# An antibody Fv against a helix and loop site on a DUF6036 protein

This site on a DUF6036 domain-containing protein from Myxococcota posed a problem of mixed chemistry. It set a cluster of aspartates near a helix bearing an arginine, with a loop between them offering leucines, a glutamine and exposed backbone. Any binder covering it had to compensate for the water stripped from those polar groups.

Target sequence: MVNSDFSDLLATFNAHAVEYLVVGAHALAAHGHVRATKDMDVWVRPSAENSTRVLRALAAFGAPLQDLCADDLAGPGLIFQIGVAPVRIDVITAIDGVAFSDAWLDRVEANLGGILVPVLSRHYLIVNKKASGRLQDLADVEWLVKNAR

Starting Fv: VH: DVQLQESGPSLVKPSQTLSLTCSVTGDSVSNYRWSWIRKFPGNRLEYMGYVSKNGNTGYNPSLKSRISITRDTSKNQYYLDLNSVTTEDTATYYCANNSLDYWGQGTLVTVSA VL: DIVLTQSPATLSVTPGNSVSLSCRASQSIYAELHWYQQKSHESPRLLIKYADTLESGIPSRFSGSGSGTDFTLSINSVETEDFGMYFCQQGLKKLRTFGGGTKLEIK

Folding the sequences together gives this model.
Amino acid sequence: MVNSDFSDLLATFNAHAVEYLVVGAHALAAHGHVRATKDMDVWVRPSAENSTRVLRALAAFGAPLQDLCADDLAGPGLIFQIGVAPVRIDVITAIDGVAFSDAWLDRVEANLGGILVPVLSRHYLIVNKKASGRLQDLADVEWLVKNAR
Amino acid sequence: DVQLQESGPSLVKPSQTLSLTCSVTGDSVSNYRWSWIRKFPGNRLEYMGYVSKNGNTGYNPSLKSRISITRDTSKNQYYLDLNSVTTEDTATYYCANNSLDYWGQGTLVTVSA
Amino acid sequence: DIVLTQSPATLSVTPGNSVSLSCRASQSIYAELHWYQQKSHESPRLLIKYADTLESGIPSRFSGSGSGTDFTLSINSVETEDFGMYFCQQGLKKLRTFGGGTKLEIK
């Protein structure tokens, strides 16, 4: 079950035509691999135009923008945190091993908390998890490979 | 509510360092990005620079070799140092938050022999 | 560097009339343009954020429009408290810039 703050943010991103992908544990859950859920990870396209859309959406959502401007979101490697665990949302501009444009073309749609959202594909989840390489990530890769088709 | 208050000397001699303090209340200086702006006698505004949440700074290129912005989280203050001032640095100086929707009242600094 | 050019430099108006103030950016700043008012002996006051969004507590006679490089602040039926300086400001880059200002004065 998705926290209402998560679905409210994603609905706001949709309303502002933000290009994003749900990644991490919630993306795994969308592919059928439900395990202990942590923060919501939302990967946004790091481009000048999309960054202004992200910033405007965050403002409309009511996120605290006291250390953020559009320019910050246009480069890779940013993590912008909203809230605190276990209801933290991370807006990120890069993930290991995957280019946003490639992942975007292969995106899948999923229902998260009543909202239709784009999610990182099974293929790119595997690529990302292999690049990250932590023990849990490799366990996730094993599950994703075994449960493909 | 966030409130900001500038303090420091109103008169500085040429070639000296202009040093100003911004006292922040209602929120922590360590949580946000903070700005310094000045207004010249001709009613022109100049964004001088910022200090970010992580302590990184950025400075207006026209001031880059002369400006330093620092903070003291224990006092909940951040600071402006402007080195080697001239009469052209005479202005009203403001501190402000990242969104520039909260401003201090401003402090006039005159640079005169 | 993003340069904001405001025009006119001075605008004289009789209270009750409507006015428009122009701000032009040297390159596209999308909707990352904000408008400020500064009256004598006061700090700047945010009026409009993101080109067209009225700040809370600002009278509805103020409005903003535009995107990209050309932006307009409109004041419908100017009141005596509206006289003062008006500045546009780009929020796209961490290092912000301001326009040169438009002085709104009584005719």

Every structure and outcome here was computed, and none was measured. Numbering runs sequentially along each chain; binder residues are marked VH or VL, and unmarked residues belong to the target.

In the starting model, VH lay along the Leu65 to Leu68 stretch of loop. VL met the helix running from Ala48 to Arg56 with CDR-L1 and CDR-L2, and reached Asp71 and Asp72 with CDR-L3.

## VL K94Q

With VL K94Q, predicted binding was about the same as at the start. In CDR-L3, the lysine had packed against Cys69 and Asp72 and formed salt bridges with Asp71 and Asp72. Glutamine kept only the Cys69 contact. Those bridges apparently contributed little overall, as often happens when charges are equally well served by water. The edit was not kept.

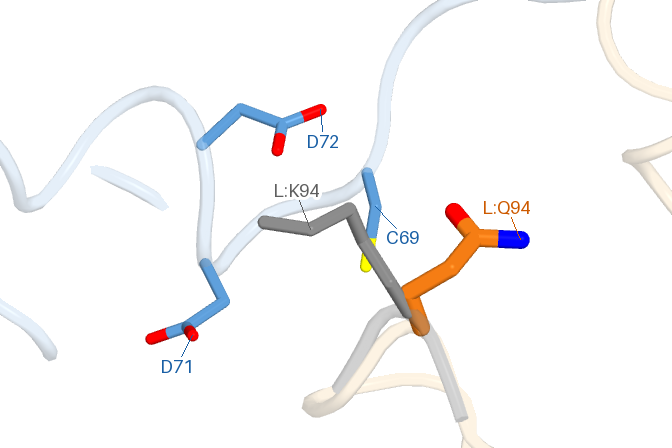
VL K94Q beside Cys69, Asp71 and Asp72, with the old side chain gray, the new one orange and target residues blue. The close-ups each come from a single predicted structure, whose polar contacts are dashed; the text follows the consensus of the predictions, so the two can differ.

## VL E32G

Upon VL E32G, the complex was predicted to form less readily. The CDR-L1 glutamate had rested against Thr52, and the glycine variant could not be placed reliably. Removing the side chain probably cost that packing and may have loosened the loop. Glutamate stayed.

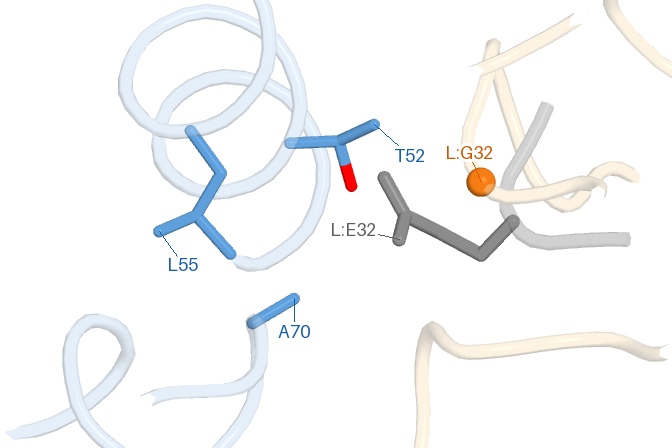
VL E32G with Thr52, Leu55 and Ala70.

## VH R33T

If the binder carried VH R33T, its complex was expected to form far less readily. This CDR-H1 arginine had made a backbone-to-backbone hydrogen bond with Gln66, packed against and hydrogen-bonded to Asp67, and formed salt bridges with both Asp67 and Asp72. Threonine gave no trustworthy binding geometry. Short and neutral, it presumably could not span the two carboxylates, and the edit was dropped.

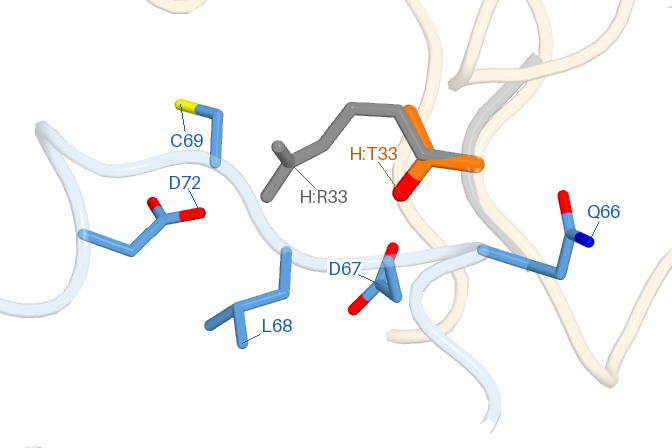
VH R33T laid onto the earlier design's pose, with Gln66, Asp67 and Asp72.

## VL A31D

The VL A31D variant had higher predicted affinity than the starting design. Alanine in CDR-L1 had only grazed Arg56, whereas aspartate formed a salt bridge with it, and VL Thr53 gained a hydrogen bond to the same arginine. A guanidinium group can serve several partners at once, so the gain plausibly came from surrounding it more completely. This became the best design so far, and the edit was carried forward.

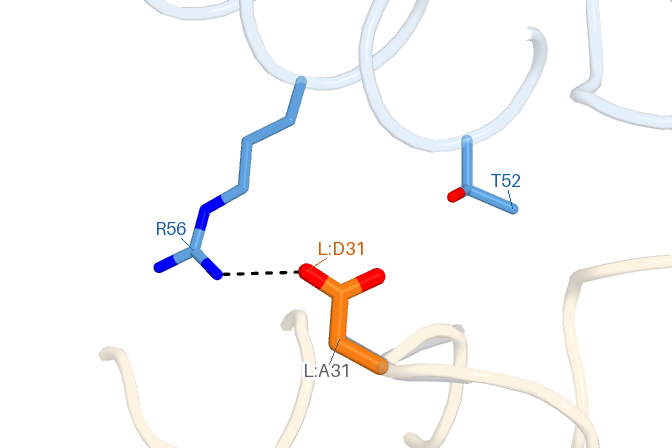
VL A31D with Thr52 and Arg56.

## VL L92Y

The modelled grip of the VL L92Y variant loosened greatly relative to the best design so far. Tyrosine preserved the CDR-L3 backbone hydrogen bond with Asp71 and added packing against Thr52, Ala70 and Asp71, while VL Tyr50 gained contact with Ala59. These contacts did not explain the loss, a reminder that a more extensive interface need not be a more favorable one. Leucine was retained.

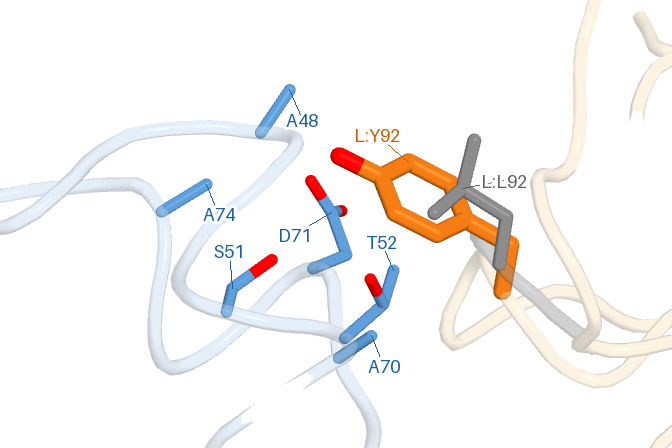
VL L92Y with nearby residues including Thr52, Ala70 and Asp71.

## VL D31E

As for VL D31E, predicted binding was essentially unaffected. The longer glutamate gave up the salt bridge and only brushed Arg56, while VL Tyr50 picked up packing against Ala59. Perhaps a negative charge near the arginine sufficed without a close ion pair, or the added packing compensated. Aspartate remained in place.

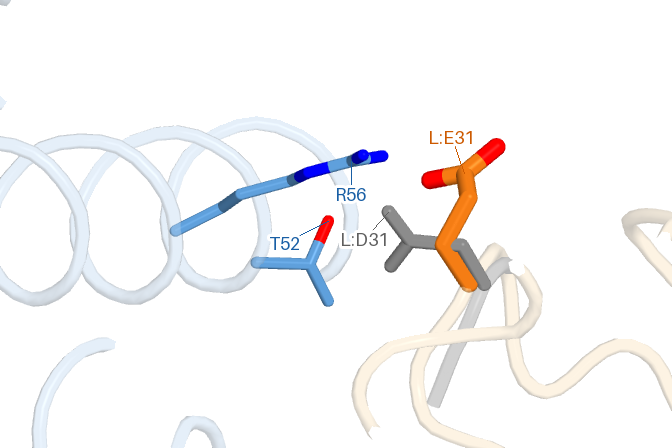
VL D31E with Thr52 and Arg56.

## VL D31Y

Upon VL D31Y, the computed complex formed less readily. Tyrosine lay against Arg56 in place of the salt bridge. Two hydrogen bonds also disappeared, from VL Thr53 to Arg56 and from VH Arg33 to the Asp67 backbone. Taken with alanine and glutamate, this suggested that charge mattered more than bulk here. The aspartate was again kept.

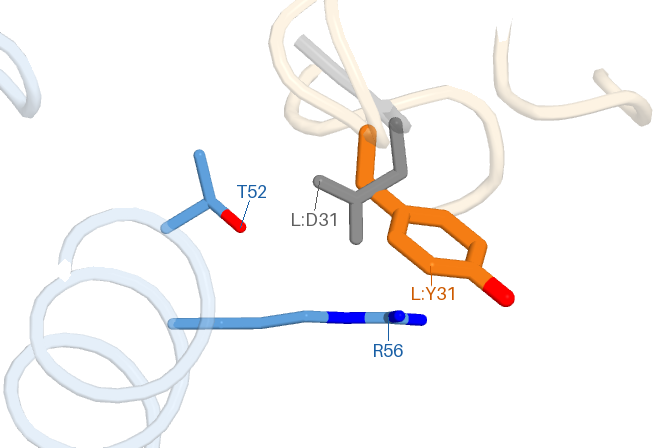
VL D31Y with Thr52 and Arg56.

## VL Y50M

If the binder took on VL Y50M, its complex was predicted to form less readily. In the best design so far, this CDR-L2 tyrosine had made only glancing contact with Leu55, Arg56 and Ala59. Methionine packed against Arg56 and hydrogen-bonded to it through its own backbone, but the bond from VL Thr53 was lost. The rigid ring may have helped organize the groups around the arginine, and it was retained.

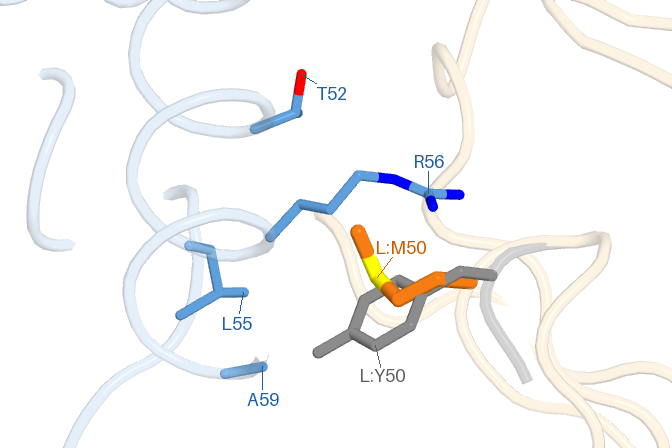
VL Y50M with Thr52, Leu55, Arg56 and Ala59.

## VH D101H

The VH D101H variant had far lower predicted affinity than the best design so far. This CDR-H3 aspartate had made no persistent contact with the target, yet histidine left the model without a dependable bound orientation. Direct contacts offered no explanation, although the aspartate may have supported the shape of its loop. The edit was discarded.

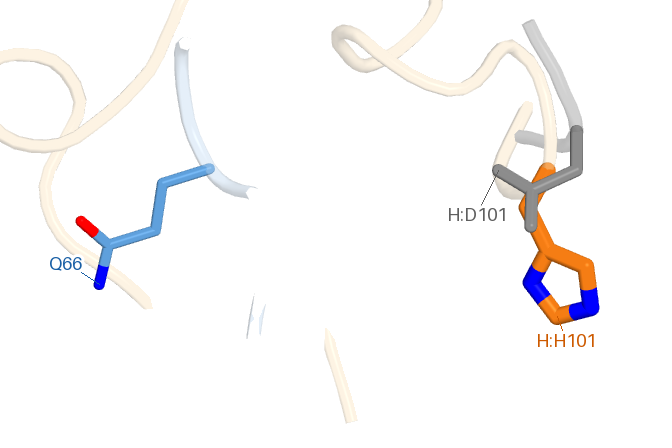
VH D101H with Gln66.

## VH Y32D

The predicted grip of the VH Y32D variant loosened sharply. The CDR-H1 ring had packed against Gln66, and with aspartate no convincing complex emerged. The edit removed a broad packing surface and put a negative charge near Asp67, either of which could have contributed. Tyrosine stayed.

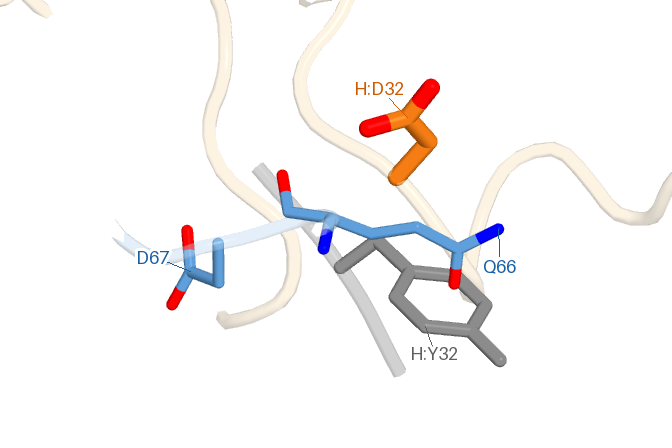
VH Y32D with Gln66 and Asp67.

## VH S99L

With VH S99L, predicted binding improved. Serine in CDR-H3 had scarcely reached Leu65, whereas leucine packed against both Leu65 and Gln66. The larger aliphatic side chain probably buried nonpolar surface that serine had left open. This design, carrying VH S99L alongside VL A31D, became the best so far.

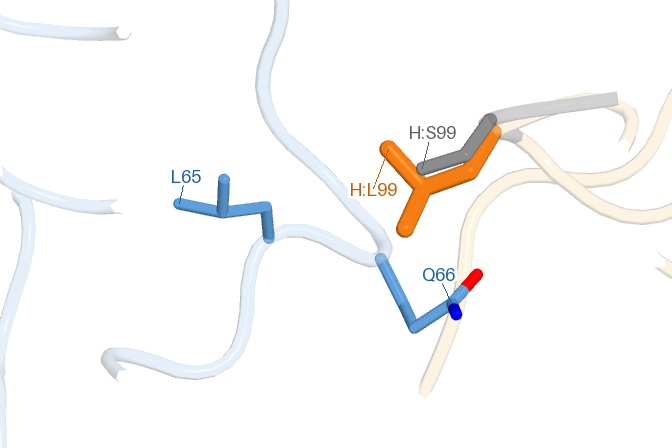
VH S99L with Leu65 and Gln66.

## VH K53N

Upon VH K53N, the complex was expected to form far less readily. The CDR-H2 lysine had packed against Asp67 and hydrogen-bonded to it through its backbone. The asparagine variant could not be positioned with confidence. Since asparagine could in principle supply the same backbone bond, the loss pointed to lysine's length or its positive charge near an acidic patch. Lysine was kept.

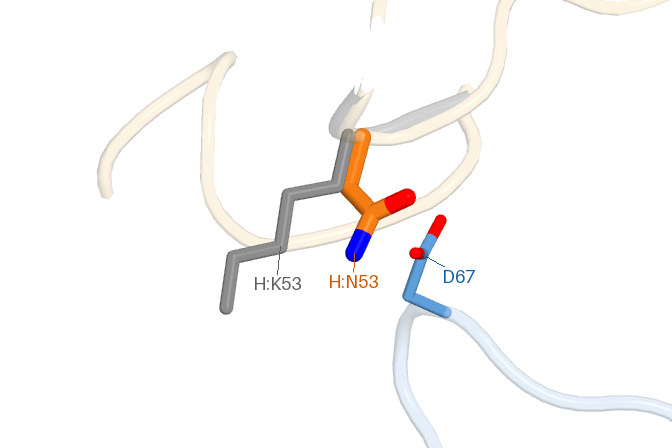
VH K53N laid onto the earlier design's pose, with Asp67.

## VH R33K

If the binder carried VH R33K, its complex was predicted to form far less readily. Arginine's network with Gln66, Asp67 and Asp72 gave way to an uncertain placement, even though the charge was conserved. With threonine also faring poorly, the likely requirement was the guanidinium group itself, whose reach and planar array of donors lysine cannot reproduce. Arginine remained.

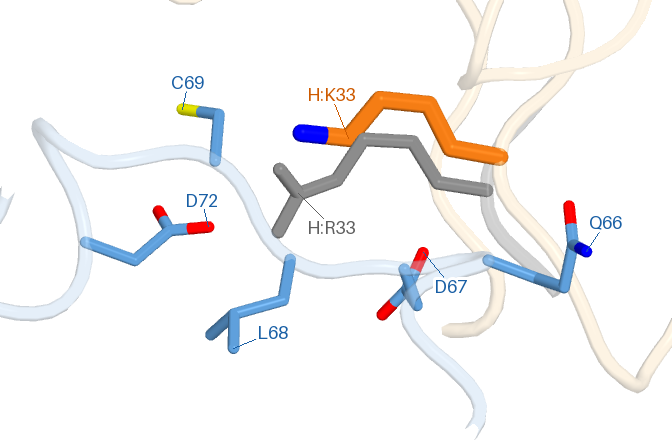
VH R33K with nearby residues including Gln66, Asp67 and Asp72.

## VL Y30L

The VL Y30L variant had far lower computed affinity than the best design so far. In CDR-L1, leucine packed against Ala48, Glu49 and Thr52, just as tyrosine had, so the contact partners did not account for the drop. A flat ring may have fitted this helical face better than a branched chain. The edit was not kept.

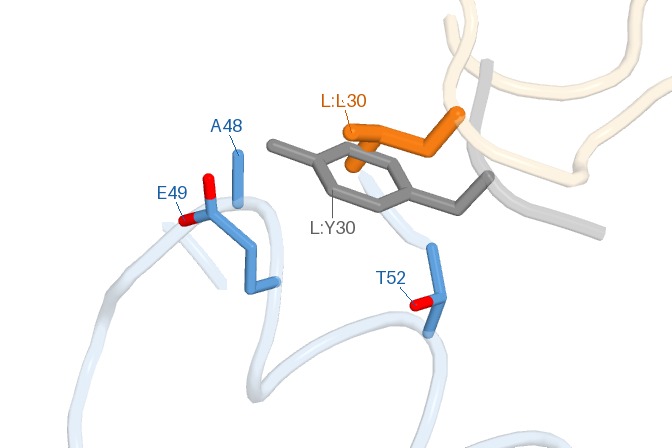
VL Y30L with Ala48, Glu49 and Thr52.

## The final design: VL A31D/VH S99L

The best design overall combined VL A31D/VH S99L. Its predicted binding was far better than that of the start, although the modelled interface was only moderately confident.

Final Fv: VH: DVQLQESGPSLVKPSQTLSLTCSVTGDSVSNYRWSWIRKFPGNRLEYMGYVSKNGNTGYNPSLKSRISITRDTSKNQYYLDLNSVTTEDTATYYCANNLLDYWGQGTLVTVSA VL: DIVLTQSPATLSVTPGNSVSLSCRASQSIYDELHWYQQKSHESPRLLIKYADTLESGIPSRFSGSGSGTDFTLSINSVETEDFGMYFCQQGLKKLRTFGGGTKLEIK

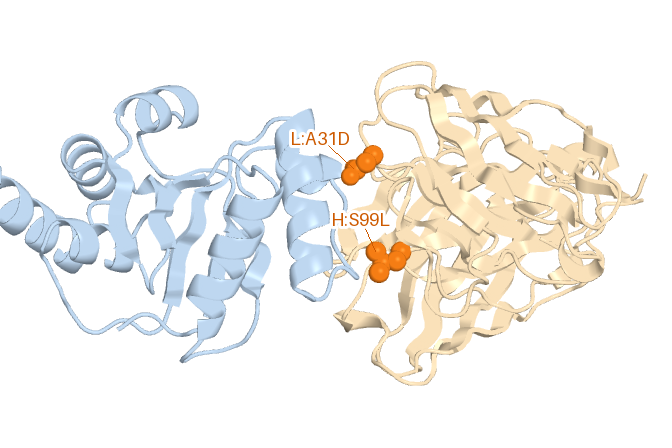
The whole final complex, with the target pale blue, the binder pale orange and the side chains of VL A31D/VH S99L as orange spheres.

Along the target's loop and aspartates, the predictions favored arginine at VH 33 to span Asp67 and Asp72, tyrosine at VH 32 against Gln66, lysine at VH 53 beside Asp67, and a hydrophobic leucine at VH 99 against Leu65. VH Asn97 and VH Asn98 supplied further hydrogen bonds but were never varied. Along the helix, the predictions favored an acidic side chain at VL 31, near Arg56 and its partners VL Asp52 and VL Thr53, with tyrosines at VL 30 and VL 50.

Glutamine was tolerated at VL 94. The edits to avoid, on these predictions, were glycine at VL 32, tyrosine at VL 31 or VL 92, histidine at VH 101, loss of the interface tyrosine rings, and replacement of either basic VH residue beside Asp67, even by swapping arginine for lysine.